The target is a bacterial DUF1579 domain-containing protein, and this sequence may be just one domain of it: MSENTQIQPLTPDPALKALDKFIGSWEMRGGLVGAEEQNIHGKVEFRWMPGGFFLEQHISLDFAGMVQIDSTEIIGYDPETGTYPSTVYSNMSPQPLPYLWRVDGDEVTITVNYGPLDATFTGRFTDGGNSFGGSWRPNPGADETVNVAYDVAGGRVS

The starting design is a helical minibinder of 86 residues: GYEEFKRKLRYAKEKAKEELAKGPDPNPYVVTIQSITIWAILFQAKRQGFDLAGIDPEEVKEKLLSLDPKEALKYMIEVAEKILNN

Folding the sequences together gives this model.
């Protein structure tokens, strides 16, 4: 009887602390693989949602001068798998998009396997957590016209 | 090179045709990304000085952005075909 409060904890899982390094504002730059120009530019902001159970990302990217991508991503933690499932809400999609984050120290892996989306992001923090670099690549066999390969680098603004 | 450009453009065109062939209401996210991919191939080809059959990627971008996703991809297929048949 006195144990019921232990079944529904009111505090975030300690594993969410691995996401603290994302918090803040970032200026992002990047380019399409095979292109000579760095024509991807944007801003990223991470904040904890009230309660501390979810990390919220707002991203605004100018993608090669062709499209403005404005997305919100909500990232949580799944203790059953030890991973960070997320959902992306984007101006580019009528459907929410499920992604999966894996965070191991300074290394970040994000995967998507949803309809024709079949790609992996790999990246890492450097410069004491003030810089970040990474790449999106289609998974083997994926449609490269939908899963665009590009590189990004980010610097913390605050 | 020029042969890699044409190979990439042909592949992107064929994947676009496959998507439109799936039905009358293609996935708008997929068709939008495919349009952008074709445009990016053209943009890079212009930067490398390849012959685009008189097509200007900046004019293509303006028209692409004025169309619904399905019509935009149909337009991009037409652009790719003109270049590939040149």
């Amino acid at each position: 009887m006195s144990e019921n409060t232990q079944i529904q904890p009111l505090t975030p899982d300690p594993a969410l602390k691995a996401l603290d390094k994302f918090i803040g504002s970032w200026e992002m730059r990047g380019g399409l693989v095979g292109a000579e120009e760095q024509n991807i530019h944007g801003k990223v902001e991470f904040r904890w949602m009230p309660g501390g159970f979810f990390l919220e990302q707002h991203i605004s990217l100018d993608f090669a001068g062709m499209v403005q991508i404005d997305s919100t991503e909500i990232i949580g933690y799944d203790p059953e798998t030890g991973t960070y499932p997320s959902t992306v809400y984007s101006n580019m999609s009528p459907q929410p998009l499920p992604y999966l984050w894996r965070v191991d120290g300074d290394e970040v892996t994000i995967t998507v396997n949803y309809g024709p989306l079949d790609a992996t992001f790999t990246g890492r923090f450097t410069d004491g957590g003030n810089s970040f670099g990474g790449s999106w690549r289609p998974n083997p066999g994926a449609d490269e016209t939908v899963n665009v390969a590009y590189d990004v680098a980010g610097g913390r603004v605050s | 090179g020029y042969e890699e450009f044409k190979r990439k453009l042909r592949y992107a065109k064929e994947k676009a045709k496959e998507e439109l062939a799936k039905g009358p209401d293609p996935n708008p996210y997929v068709v939008t990304i495919q349009s952008i991919t074709i445009w990016a191939i053209l943009f890079q080809a212009k930067r490398q000085g390849f012959d685009l059959a008189g097509i200007d990627p900046e004019e293509v971008k303006e028209k692409l952005l004025s169309l619904d996703p399905k019509e935009a991809l149909k337009y991009m297929i037409e652009v790719a075909e003109k270049i590939l048949n040149n």

The site on the target combines strands and loops. The strands supply mostly hydrophobic side chains, including Leu32, Phe63, Met66, Val67 and Leu117. The loops include Val33 to Glu36, Ala64 and Gly65, Met92 and Ser93, and a partly acidic stretch from Ala142 to Val148. Every structure and every effect on binding described here is computed, with nothing measured. The starting design has no reliable modelled position on the target, and it serves as the first working design, the one each round mutates and is compared with.

Round 1 tries Q44E, which is predicted to leave the stability of the complex about the same. The mutation turns a neutral amide on the binder's helix 2 into an acid of similar size. Glu44 only grazes the target's Ala35, so the new charge seems to find little to work with. The starting design stays.

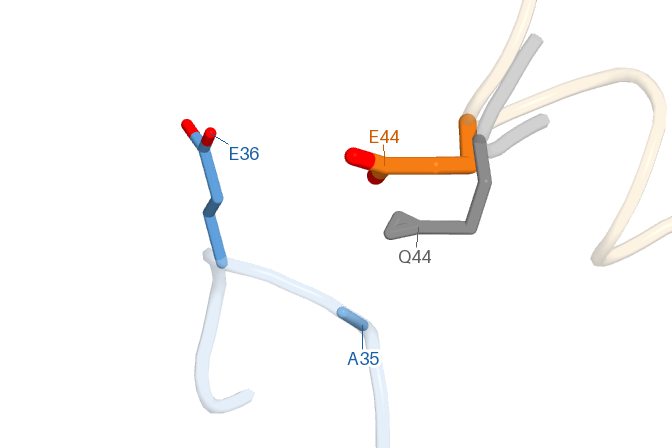
Q44E beside the target's Ala35 and Glu36, with the old side chain in gray, the new one in orange and target residues in blue. Only one of the repeated predictions is pictured each time, with dashes for its possible hydrogen bonds; the description keeps to bonds found in a majority of the models.

In round 2, Y11Q+R47Q is predicted to destabilize the complex. The binder gives up an aromatic ring on helix 1 and a positive charge on helix 2. Neither version docks convincingly, so no contact explains the loss, and the pair is dropped.

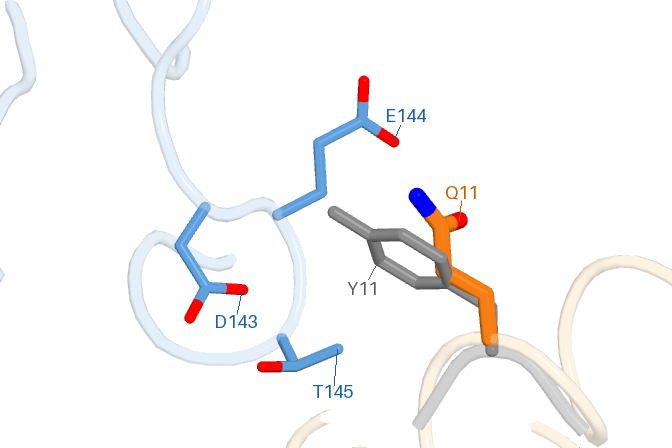
Y11Q with the target's Asp143, Glu144 and Thr145.

Round 3 brings Y11L+I33V, and the prediction is a less stable complex. Both side chains shrink, with Val33 on helix 2 one carbon short of isoleucine. Less surface for packing could matter, but the placement remains uncertain and the two effects cannot be separated. Neither is kept.

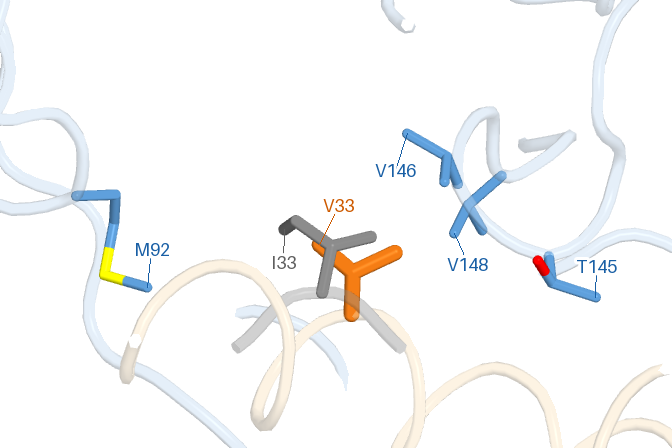
I33V with the target's Met92, Thr145, Val146 and Val148.

T37R, in round 4, is predicted to destabilize the complex. A compact threonine on helix 2 becomes a long, charged arginine. The position may lack room for it, though that is a guess without a dependable pose. Thr37 stays.

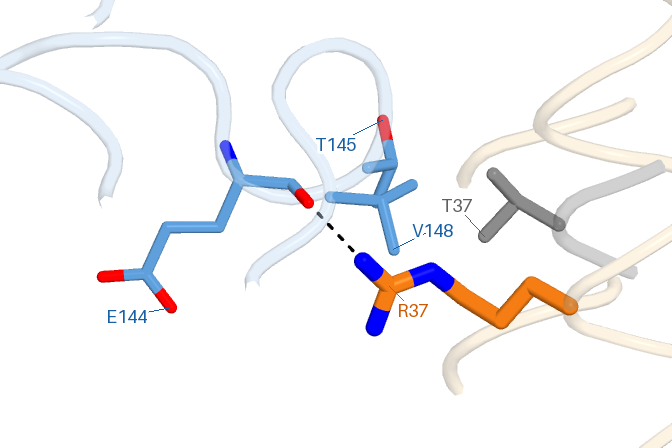
T37R with the target's Glu144, Thr145 and Val148.

Round 5 tests K15E, for a predicted loss of stability. This reverses a charge on helix 1, which could be costly near an acidic part of the target, but there are no trustworthy contacts to check that against. The working design keeps Lys15.

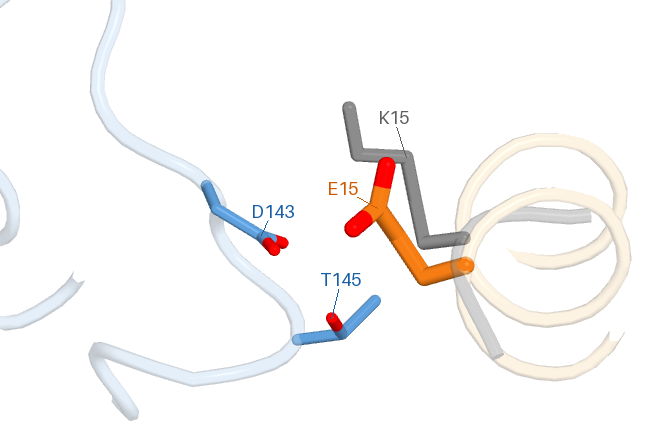
K15E with the target's Asp143 and Thr145.

With V30F in round 6, the complex is predicted to be less stable. A large aromatic ring replaces a small branched side chain on helix 2. The added hydrophobic bulk does not settle the binder onto the target, and the mutation is set aside.

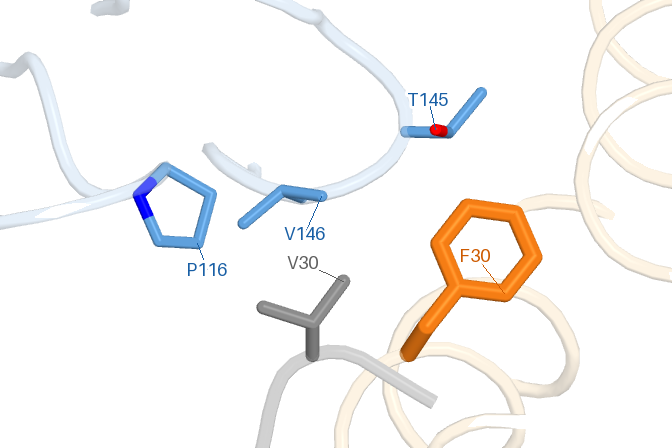
V30F with the target's Pro116, Thr145 and Val146.

Round 7 pairs R47Y+K61M, which is predicted to destabilize the complex. Positive charges on helices 2 and 3 give way to more hydrophobic side chains. The docking is still unresolved, so the cause is unclear, and the starting design continues.

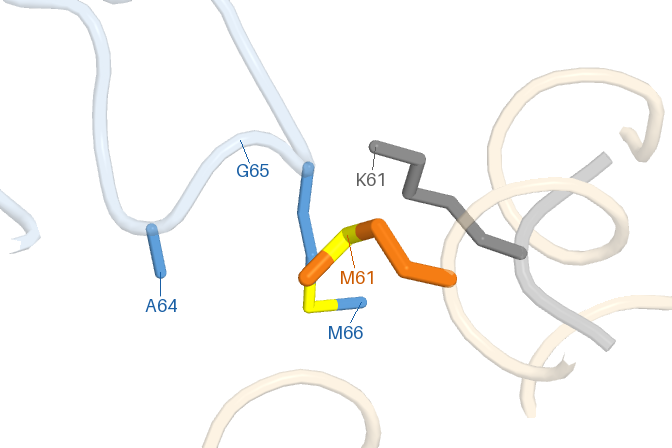
K61M with the target's Ala64, Gly65 and Met66.

For round 8, Y11H+K15Q+W39L, the predicted effect is destabilizing. Helix 1 gets a smaller ring and loses a charge, while helix 2 trades tryptophan for leucine. No clear pose emerges to show which change matters, and all three are discarded.

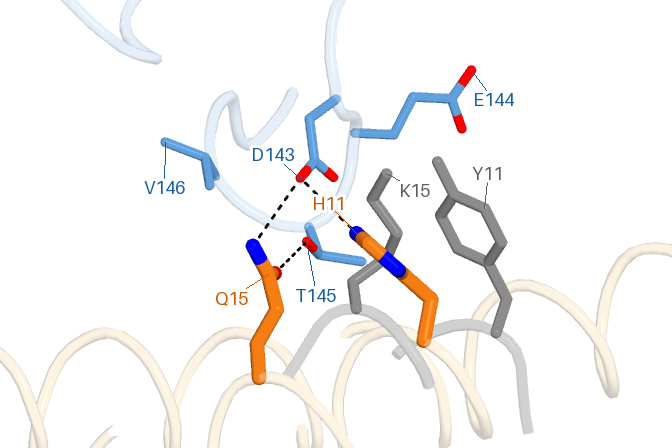
Y11H and K15Q with the target's Asp143, Glu144, Thr145 and Val146.

Round 9 makes the mutation I33L, and it is predicted to stabilize the complex. The binder now has a credible pose, with Leu33 resting against the target's Val146. Leucine has the same atoms as isoleucine but branches farther from the backbone, which generally suits a helix and may fit this hydrophobic neighbor better. Valine, tried here in round 3, shares isoleucine's early branch. The I33L variant becomes the working design.

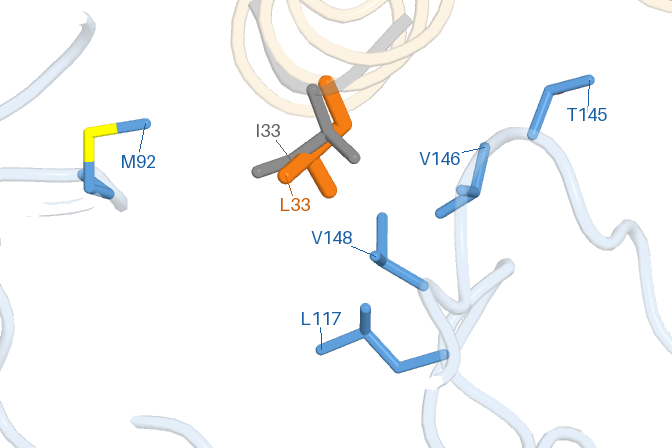
I33L with the target's Met92, Leu117, Thr145, Val146 and Val148.

In round 10, Y11V+Q44E+L64V has little predicted effect on stability. Binder Tyr11 lay against the target's Thr145, whereas Val11 has no lasting contact. Gln44 packed against target Ala35, and Glu44 merely brushes Gly34, Ala35 and Glu36. On helix 3, Val64 keeps the leucine's contact with target Met66, and elsewhere binder Tyr29 picks up target Leu97. Small losses and gains may cancel, and the working design is unchanged.

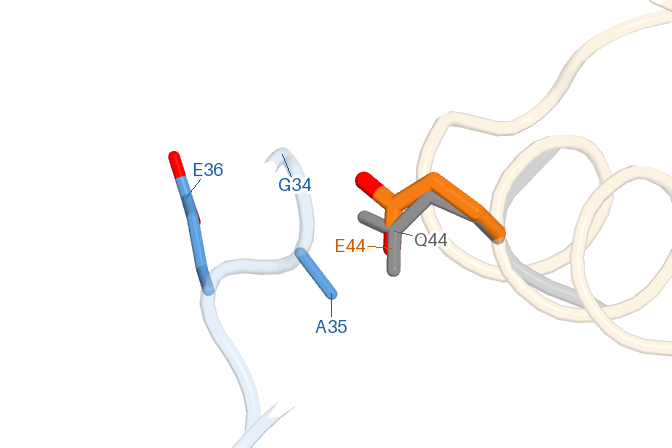
Q44E with the target's Gly34, Ala35 and Glu36.

Round 11, K15W+I36V+L65I, is predicted to destabilize the complex severely. In the working design, Lys15 lies against the target's Asp143 and Thr145, Ile36 nestles against its Phe63, Met66 and Val67, and Leu65 just reaches Met66. After the mutations, the pose is no longer reliable. A bulky ring by the acidic loop and a shorter side chain in the hydrophobic patch are both plausible causes. The set is rejected.

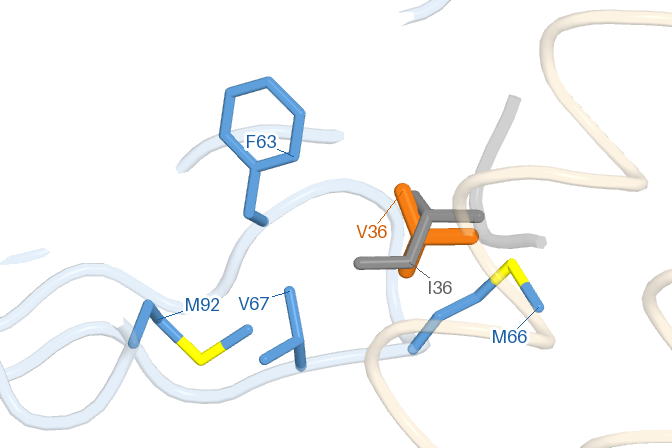
I36V with the target's Phe63, Met66, Val67 and Met92.

Y11H+S35E+I36T follows in round 12, with a predicted drop in stability. Binder Ser35 had no consistent partner, but Tyr11 met the target's Thr145 and Ile36 met its hydrophobic patch. The defined pose disappears. Threonine is smaller and more polar than isoleucine, so it probably suits that patch poorly, though the other mutations could share the blame. None carries forward.

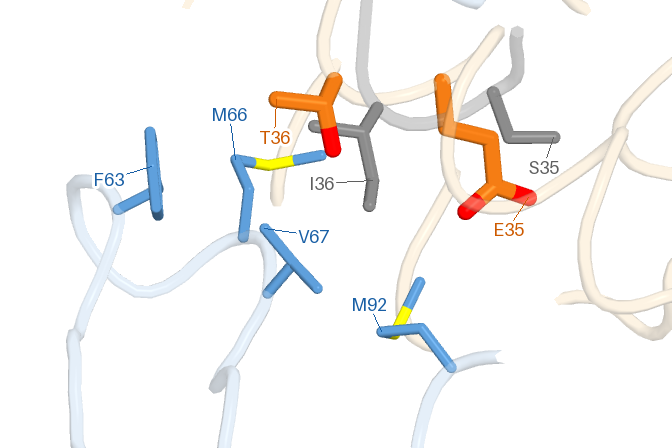
I36T and S35E with the target's Phe63, Met66, Val67 and Met92.

Round 13 returns to K15E, now alongside Leu33, and the mutation is predicted to destabilize the complex. The lysine sat against the target's Asp143 and Thr145, and with glutamate the binder has no clear placement. An acid facing Asp143 would be repelled, which offers a likely reading of round 5 as well. Lys15 remains.

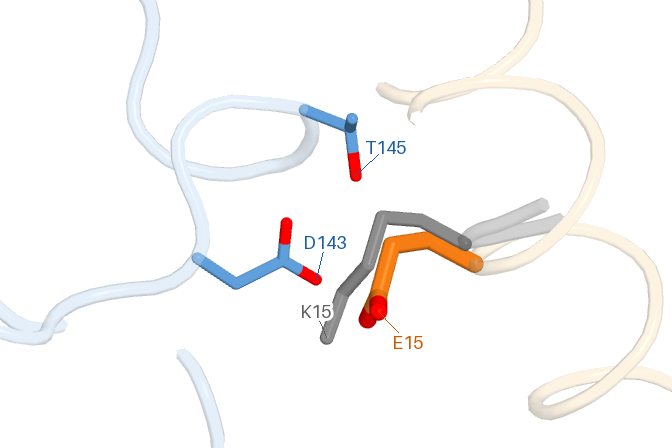
K15E with the target's Asp143 and Thr145.

Round 14 tries F50N, which is predicted to stabilize the complex greatly. Neither residue at this binder loop position holds a contact with the target. Elsewhere, binder Arg47 comes to lie against target Glu36, while binder Leu64 leaves target Met66. Asparagine often suits turns and may change how the helices are presented, but the contacts do not account for so large a gain. Asn50 joins the working design.

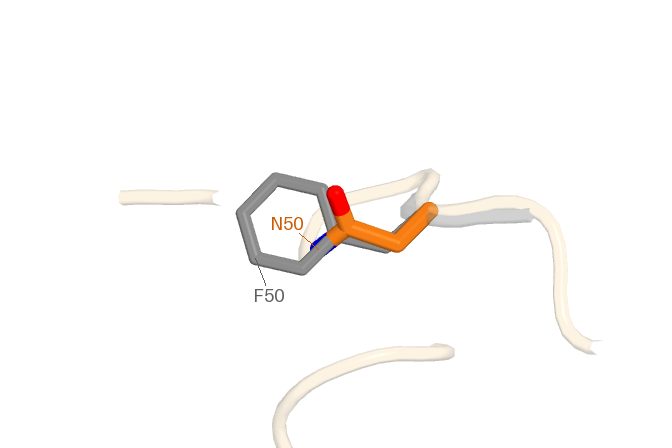
F50N, with the old binder laid onto the new pose and no target residue close enough to draw.

R47D, in round 15, leaves predicted stability essentially level. Binder Arg47 packed against the target's Glu36 and formed a salt bridge with it, while Asp47 puts a negative charge near that same acid. This looks unfavorable, yet costs nothing evident. Perhaps water screens the pair, as it often does at the edge of an interface. With no gain, Arg47 stays.

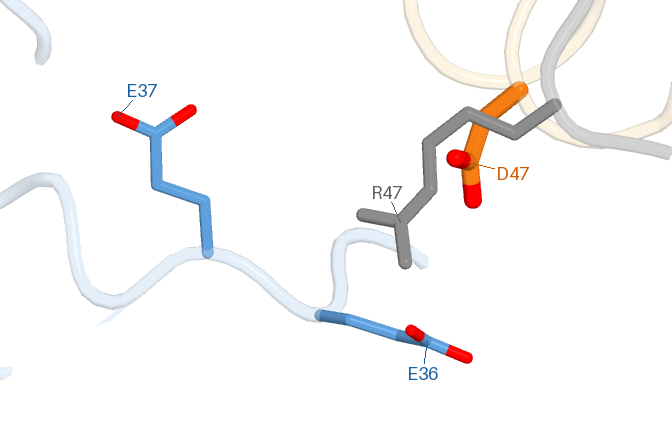
R47D with the target's Glu36 and Glu37.

Round 16 tests K15Y, and the complex is predicted to be far less stable. The lysine's contacts with target Asp143 and Thr145 go, along with any dependable pose. Tyrosine is uncharged, so repulsion cannot be the whole story at this position. Taken with the glutamate, glutamine and tryptophan variants, the result suggests that the loop favors a slender, positive side chain. The lysine is retained.

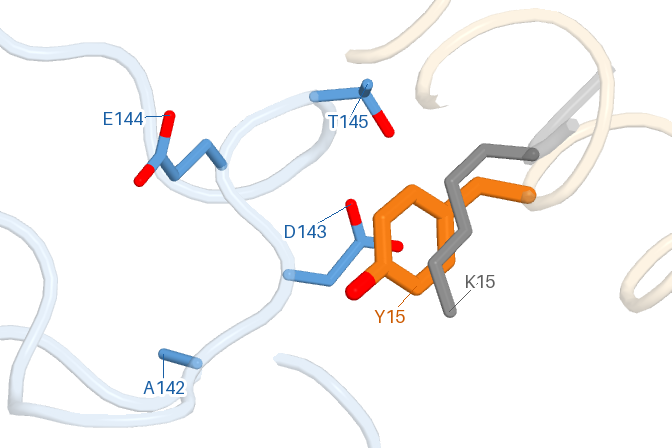
K15Y with the target's Ala142, Asp143, Glu144 and Thr145.

In round 17, E14K+Y29M+W39Y is predicted to stabilize the complex. Binder position 14 has no persistent target contact before or after. Met29 takes over the tyrosine's packing against target Met92 and Leu117, and Tyr39 keeps the tryptophan's contact with target Met66 but loses Leu32. Flexible methionine may adapt better to its hydrophobic neighbors, and Lys14 may complement the acidic loop from a distance. No single mutation can take the credit, and all three enter the working design.

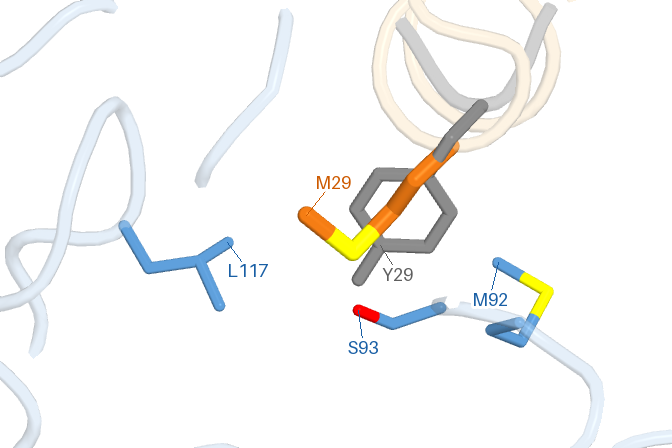
Y29M with the target's Met92, Ser93 and Leu117.

Round 18 combines T37S+F43L, for a predicted gain in stability. Ser37 still sits against the target's Thr145, though without the threonine's hydrogen bond to that backbone. Leu43 packs against target Ala35, where phenylalanine had no regular partner. Elsewhere, binder Tyr11 reaches target Asp143, Lys15 forms a salt bridge with that aspartate, and Ile36 gains target Val148, while Arg47 loses its salt bridge to Glu36. The two smaller side chains may together let the helices seat better, and both are kept.

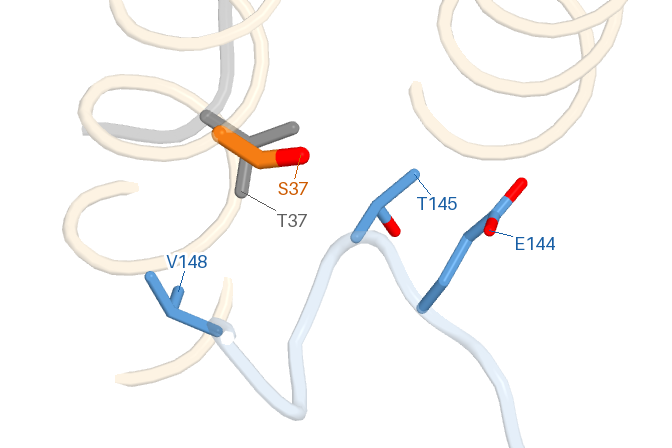
T37S with the target's Glu144, Thr145 and Val148.

The best design overall carries E14K+Y29M+I33L+T37S+W39Y+F43L+F50N. It has a well-defined modelled interface and is predicted to form a far more stable complex than the starting design.

Its sequence is: GYEEFKRKLRYAKKKAKEELAKGPDPNPMVVTLQSISIYAILLQAKRQGNDLAGIDPEEVKEKLLSLDPKEALKYMIEVAEKILNN

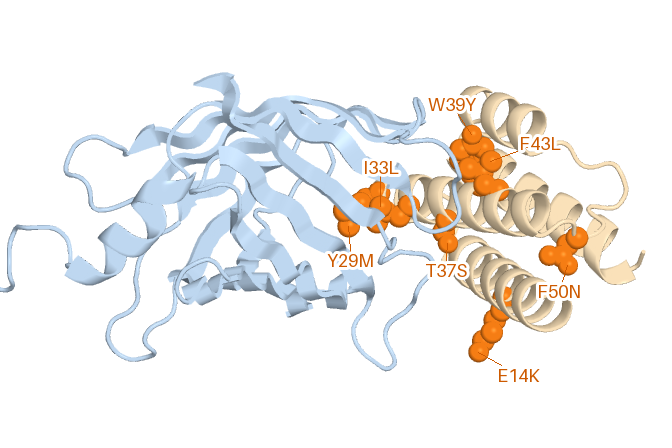
The whole final complex, with the target in pale blue, the binder in pale orange and the side chains that differ from the start as orange spheres.

The predictions favor a binder that lays a hydrophobic face of helix 2 across this site. Leucine at 33 meets the target's Val146, and Ile36 meets its Leu32, Met66 and Val148. Around them, binder Met29 and Thr32 cover target Met92, Tyr39 covers Ala64 and Met66, Ala40 meets Leu32, and Leu43 meets Ala35. Helix 3 adds Lys61 and Leu65 against target Met66, with the lysine also hydrogen bonding to the backbone of Ala64.

At the target's acidic loop, the predictions favor positive charge on helix 1. Binder Lys15 pairs with Asp143 and Arg7 with Glu144, while Tyr11 lies along the loop. From helix 2, Gln34 makes a backbone hydrogen bond with target Thr145, and a small side chain at 37 fits against the same residue. Away from the contacts, asparagine is strongly preferred to phenylalanine at binder position 50.

The clearest things to avoid are an acid or an aromatic ring at binder position 15, arginine at 37 and phenylalanine at 30. Shrinking Ile36 also looks risky, though it was only tried alongside other mutations. Charge at 44 and 47, near the target's Ala35 and Glu36, appears to matter much less to predicted stability.